Target sequence: MSESAIEILEEQLKALLGDSVPDQAVYNINAAMELAGMLEAEGFTFQLKDMCPKSMTETNWRATFLKEDAAFSAENPQSSVAVCMAAVEALRNGS

Starting binder sequence: DEIRERVEEIIRIIRHEFGEDLEEAAEEAIEVIEEALEEADDFRVEDVYYSSSPKGYRYMQVVLLLEDGRIRIELSNEGIEVEIEEAQ

Predicted complex (target, then binder):
Amino acid sequence: MSESAIEILEEQLKALLGDSVPDQAVYNINAAMELAGMLEAEGFTFQLKDMCPKSMTETNWRATFLKEDAAFSAENPQSSVAVCMAAVEALRNGS
Amino acid sequence: DEIRERVEEIIRIIRHEFGEDLEEAAEEAIEVIEEALEEADDFRVEDVYYSSSPKGYRYMQVVLLLEDGRIRIELSNEGIEVEIEEAQ
């Protein structure tokens, strides 16, 4: 269903960061948090919030990268995907 | 099932972000969460929030809703604070 979207996201990260992209960042929250650390080295503040904490049936995470007055956010049921999507927006528009 | 996955995600984040620098605080937070999961039939997560800055500050808040009240866990570079509030 979203496999082509995942492949596009991986291609976007590779295009922006090359071989520096943490392995499995789109699939693994720990690898995605390493990616967030790379953006922090560029001056971004990182935030991650569970948007549906009380829900028994849905999950939705919001990741945000903030630099100066700009914010770059994305939401996804998978936390790692939300982080990667927000990172792409931040790197394209906030660097 | 979604609750268990959510708890596992929270624990993974705690271990990754705090497990090396603040090992004792991270393990205490995890123990509080795991004990709440074991003891409560009506366990809920009320809030999960993580923030980090380029200056190195890290902050995480987890709020658990139990039958008898709330447990608020805060982790930061300063350590852990656990606050227990009774149901009204």

The target is a bacterial phage ABA sandwich domain-containing protein. Its site comprises a strand from Thr45 to Asp50, a loop from Cys52 to Thr59, nearby Trp61, and helical positions including Ile29, Asn30, Met33, Glu40 and Ser79. The binder, an 88-residue minibinder, pairs its first strand with that target strand and lays its first helix alongside. All structures and effects described here come from computational prediction rather than measurement. Each design is built on, and compared with, the template, meaning the best sequence up to that point.

Design 1 carries E2L in the first helix, where the binder's Glu2 only grazes target Met56 and Thr59. Predicted binding is stronger. Leu2 rests against the target loop from Met56 through Thr59, probably because a nonpolar side chain settles there more readily than a carboxylate, particularly beside target Glu58. This design becomes the template.

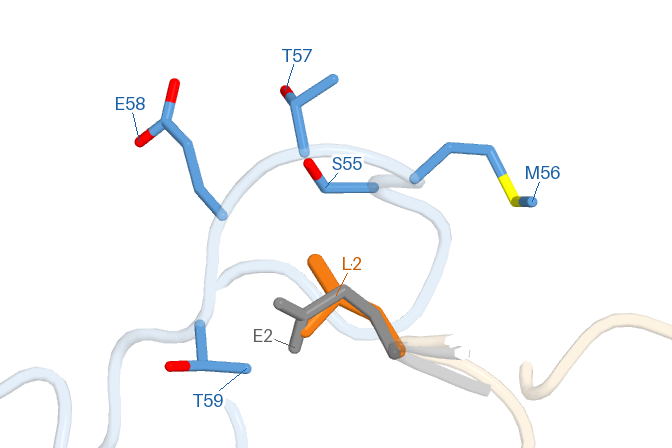
E2L beside target Ser55 to Thr59, with the old side chain in gray, the new one in orange and target residues in blue. These views use one predicted model apiece and draw its polar contacts as dashes; the text counts only contacts that most of the models share.

Design 2 introduces S53N at the end of the binder's first strand, where the serine has marginal contact with target Glu40 and Thr45. Predicted binding is essentially unchanged, and the swap is not kept. Asn53 lies against target Thr45 and binder Ser51 gains contact with target Gln47. However, Ser51 loses its hydrogen bond to the target Phe46 backbone and binder Pro54 leaves target Thr45, so gains and losses may cancel.

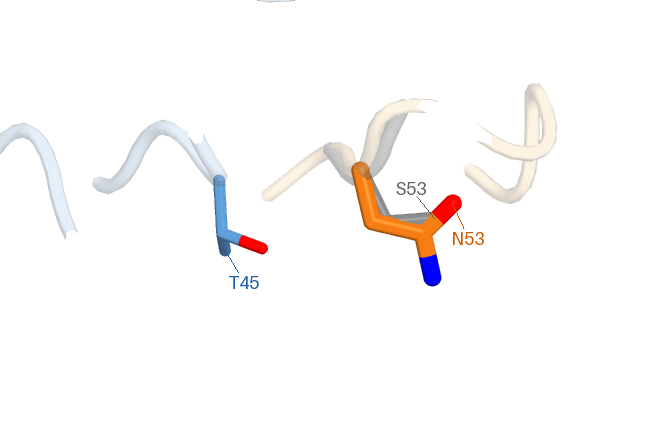
S53N beside target Thr45.

Design 3 combines E46Q, Y49F and Y50G. Binder Glu46 touches target Lys54, while binder Tyr49 hydrogen-bonds to target Gln47 and lies against it and Lys49. Binder Tyr50 covers target Met33 and Phe46 and pairs through its backbone with target Leu48. Predicted binding is much weaker, and the model cannot place the binder reliably. Glycine removes a ring and favors strands poorly, making Y50G a plausible cause, though the three swaps are not separated here.

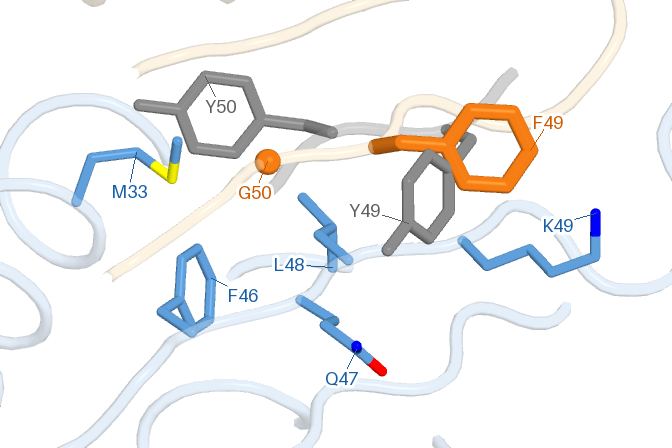
Y49F and Y50G laid onto the template's pose, with target Met33 and Phe46 to Lys49.

Design 4 takes Y49F alone, removing the hydroxyl from the binder ring that meets target Gln47 and Lys49. There is no appreciable change in predicted binding. Phe49 keeps both packing contacts without the hydrogen bond, suggesting that the hydroxyl is dispensable and that this swap alone does not account for design 3. The template retains tyrosine.

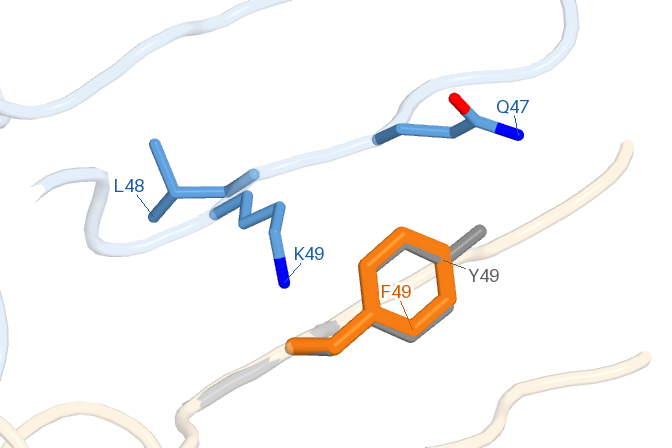
Y49F beside target Gln47, Leu48 and Lys49.

In design 5, S51N replaces the binder serine that hydrogen-bonds to the backbone of target Phe46. Predicted binding weakens. Asn51 merely brushes target Thr45, Phe46 and Gln47, the hydrogen bond is gone, and binder Pro54 loses target Thr45. Design 2 loses the same two contacts at no net cost, so they do not fully explain the result.

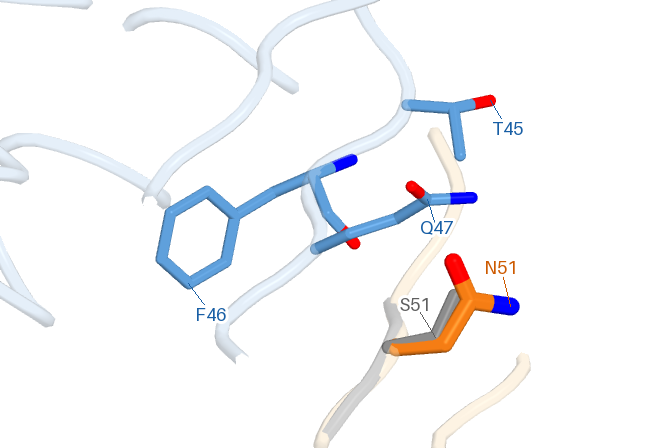
S51N beside target Thr45, Phe46 and Gln47.

Design 6 carries E9A, E46L and Y50W. In the template, binder Glu9 touches target Ile29 and Trp61 and hydrogen-bonds to Ser79, binder Glu46 meets target Lys54, and binder Tyr50 covers target Met33 and Phe46. The result is much weaker predicted binding. Leu46 and Trp50 preserve their predecessors' contacts, but Ala9 scarcely reaches target Ile29, and binder Leu2, Arg6 and His16 each lose a contact. The helix may be loosened by the small alanine, the bulky tryptophan, or both.

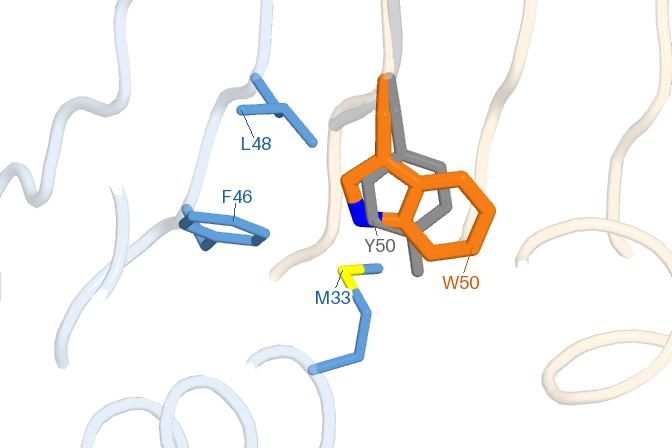
Y50W beside target Met33, Phe46 and Leu48.

Design 7 groups R12K, S51F and S52T. Binder Arg12 lies on target Ile29, binder Ser51 and Ser52 both bond to the target Phe46 backbone, and Ser52 also hydrogen-bonds to target Glu40. Predicted binding falls sharply. Lys12 and Thr52 retain the earlier interactions, while Phe51 trades its hydrogen bond for packing on target Thr45 and Gln47. Binder Arg6 and Glu9 lose target Pro53 and Trp61, respectively, although other contacts form. The larger strand residues may shift the binder, but no single swap can be blamed.

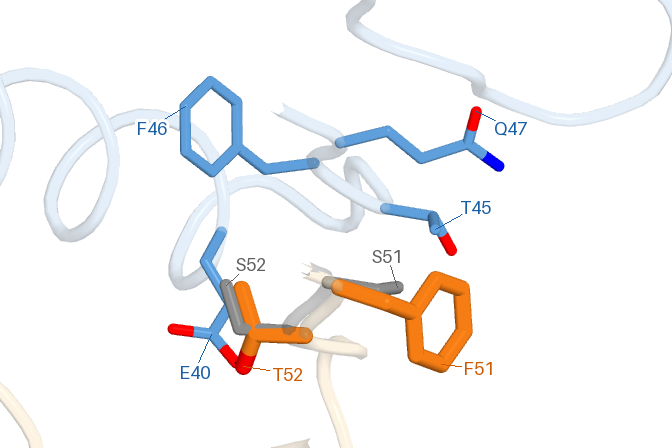
S51F and S52T beside target Glu40, Thr45, Phe46 and Gln47.

Design 8 joins D47G, Y50W and P54A. Binder Asp47 forms a salt bridge with target Lys49, binder Tyr50 sits on target Met33 and Phe46, and binder Pro54 rests on target Gly43 to Thr45. Here predicted binding is far weaker. The salt bridge disappears, Ala54 has no consistent partner, and Trp50 moves to target Thr45, Gln47 and Leu66. Gly47 now makes a backbone bond with target Asp50, which suggests that the strand pairing has slipped under the combined swaps.

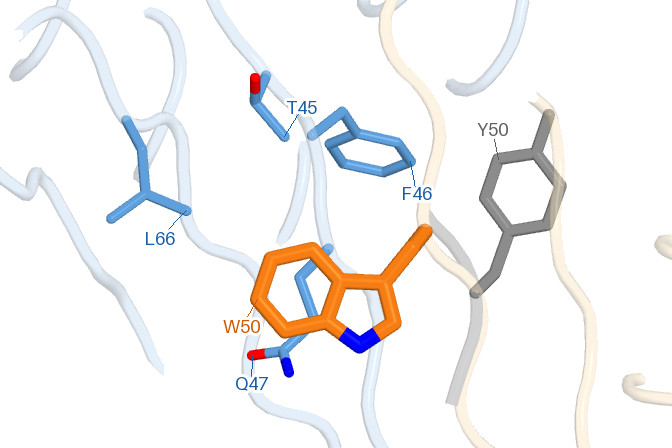
Y50W with the old binder laid onto the new pose, beside target Thr45, Phe46, Gln47 and Leu66.

Design 9 makes the single swap Y50D, at the binder ring covering target Met33 and Phe46. Predicted binding is greatly weakened, and no dependable complex emerges. A short, charged side chain is presumably a poor cover for this nonpolar patch, and aspartate is also unfavorable in strands.

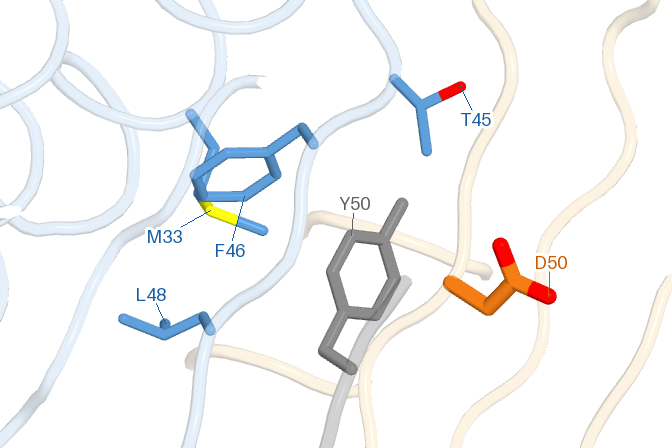
Y50D laid onto the template's pose, with target Met33, Thr45, Phe46 and Leu48.

Design 10 replaces the same tyrosine over target Met33 and Phe46 through Y50I. Predicted binding is weaker. Ile50 keeps the backbone pairing with target Leu48 and packs against that residue, but no longer engages Met33 or Phe46. Binder Leu2 and Arg6 also lose contacts with the target loop. Hydrophobicity alone appears insufficient, and the reach and flat shape of tyrosine probably matter.

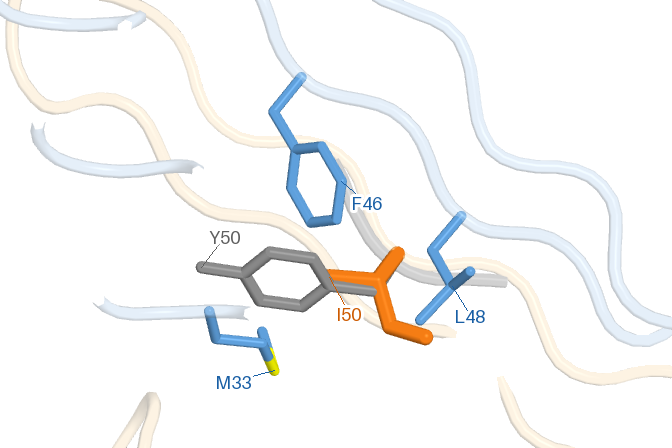
Y50I beside target Met33, Phe46 and Leu48.

Design 11 alters the first helix with L2F, E9K and I13A. Binder Leu2 lies along target Met56 to Thr59, binder Glu9 contacts target Ile29, Trp61 and Ser79, and binder Ile13 also meets Ile29. Predicted binding drops steeply, leaving the binder's position uncertain. Added bulk at the loop, a reversed charge and reduced packing on target Ile29 could each contribute.

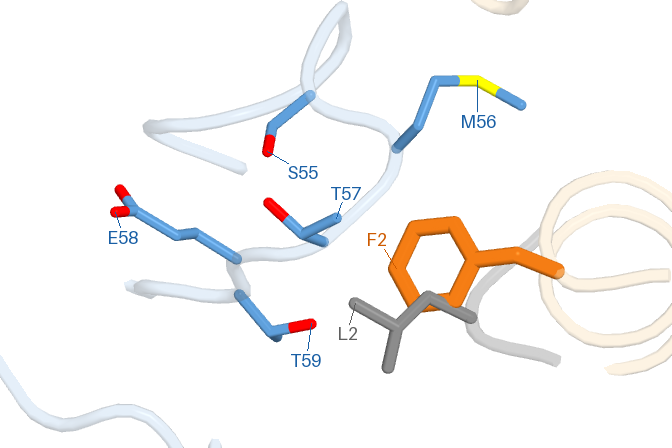
L2F with target Ser55 to Thr59.

Design 12 contains L2I, E46N and V48T. Binder Leu2 contacts the target loop and binder Glu46 touches target Lys54, while binder Val48 packs against target Asp50 and Trp61 and pairs with the Asp50 backbone. Much weaker binding is predicted. Ile2 keeps only target Thr57, Asn46 shifts to target Pro53, and Thr48 retains the backbone bond and target Trp61 but loses its packing on Asp50. Binder Glu9 also loses Trp61. A polar hydroxyl may be unwelcome beside that ring, although V48T is not tested alone.

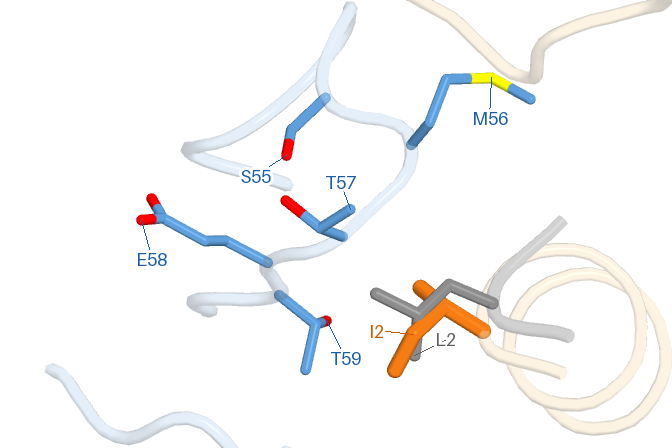
L2I beside target Ser55 to Thr59.

Design 13 brings together R6K, E9I and L37Y. Binder Arg6 forms a salt bridge with target Asp50 and hydrogen-bonds to the backbone of target Cys52, Pro53, Ser55 and Glu58. Binder Glu9 contacts target Ile29, Trp61 and Ser79, whereas binder Leu37, in the second helix, has no lasting target contact. Predicted binding becomes stronger. Lys6 keeps the salt bridge and the Cys52 bond and packs on target Asp50 and Trp61. Ile9 gives up the Ser79 bond but stays on target Ile29 and Trp61, while Tyr37 remains off the interface. Binder Arg44 and Leu65 gain target Lys54, though binder Leu2 loses target Met56. Better nonpolar packing around target Trp61 may outweigh the lost hydrogen bonds, but the credit belongs to the set. All three swaps enter the template.

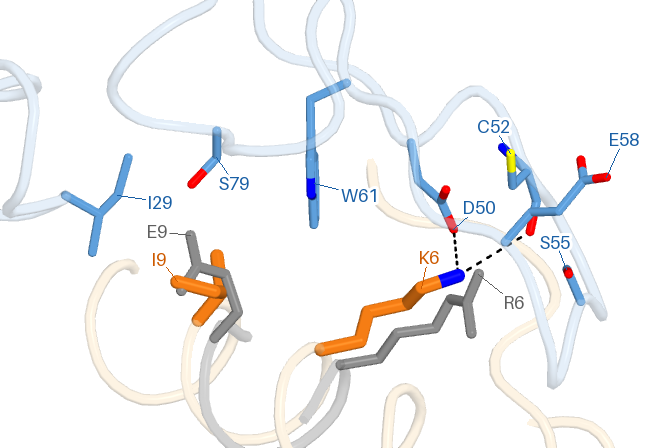
R6K and E9I beside target Ile29, Asp50, Cys52, Ser55, Glu58, Trp61 and Ser79.

In design 14, R44W replaces a binder arginine that lies against target Lys54 and Met56. Predicted binding holds about level, and the template is unchanged. Trp44 touches only Lys54, while binder Leu2 regains target Met56, perhaps compensating.

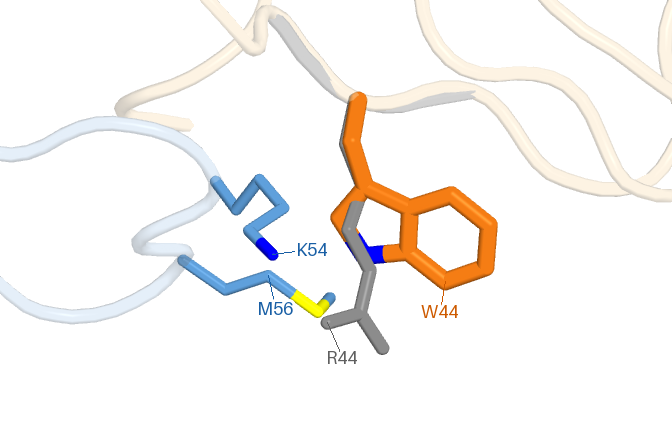
R44W beside target Lys54 and Met56.

Design 15 applies Y50R to the binder tyrosine over target Met33 and Phe46. Predicted binding is markedly weaker. Arg50 retains both contacts and the backbone pairing and adds a salt bridge to target Glu40, while binder Ser51 loses its hydrogen bond. The contacts alone do not explain so large a loss. A flexible, charged chain probably covers the patch less well than tyrosine does.

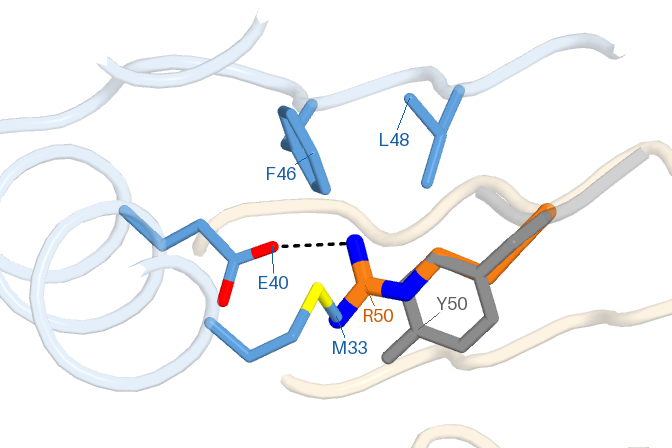
Y50R beside target Met33, Glu40, Phe46 and Leu48.

Design 16 combines L2I, R12D and S51E. Binder Leu2 now touches target Thr57 and Glu58, binder Arg12 lies on target Ile29, and binder Ser51 bonds to the target Phe46 backbone. Predicted binding stays about the same, and the swaps are not adopted. Ile2 spans target Met56 to Thr59, Asp12 still meets target Ile29, and Glu51 exchanges the hydrogen bond for packing on target Thr45 and Gln47. Binder Ile9 loses target Ile29. These positions may be tolerant, or their effects may offset one another.

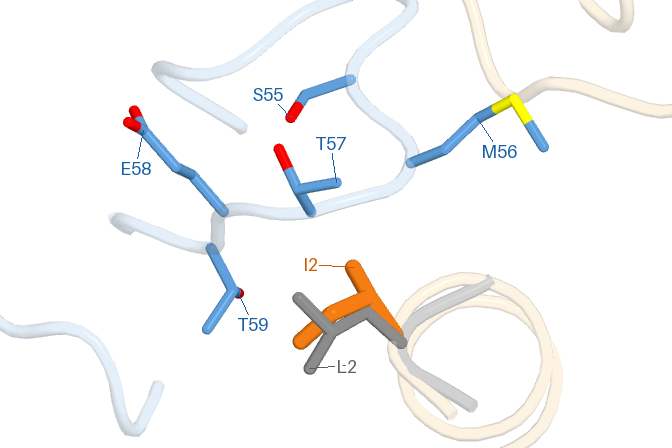
L2I with target Ser55 to Thr59.

The best design overall is design 13, which carries E2L, R6K, E9I and L37Y. Its interface is modelled with confidence, and its predicted binding is much stronger than that of the starting binder.

Final binder sequence: DLIREKVEIIIRIIRHEFGEDLEEAAEEAIEVIEEAYEEADDFRVEDVYYSSSPKGYRYMQVVLLLEDGRIRIELSNEGIEVEIEEAQ

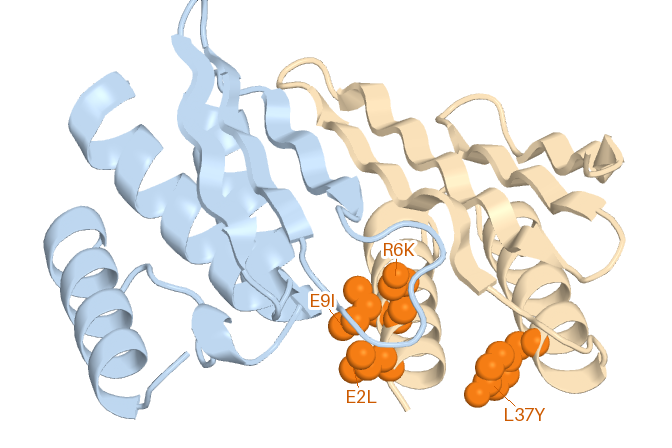
The whole final complex, with the target in pale blue, the binder in pale orange and side chains that differ from the start as orange spheres.

The predictions favor a binder whose strand pairs with target Phe46, Leu48 and Asp50 through binder positions 52, 50 and 48. Tyrosine at 50, covering target Met33 and Phe46, is the clearest preference: isoleucine weakens predicted binding, and aspartate or arginine weakens it greatly. Binder position 49 accepts either tyrosine or phenylalanine, and serine is preferred to asparagine at 51. On the helix, the predictions favor an aliphatic residue at 2 against the target loop and, as a combination alongside Tyr37, lysine at 6 facing target Asp50 with isoleucine at 9 against target Ile29 and Trp61. Binder positions 44 and 53 tolerate the swaps tried without gain. Glycine in the pairing strand, tryptophan at 50, threonine at 48 and alanine at 9 or 13 all warrant caution, although each appears only within groups of swaps predicted to bind much more weakly.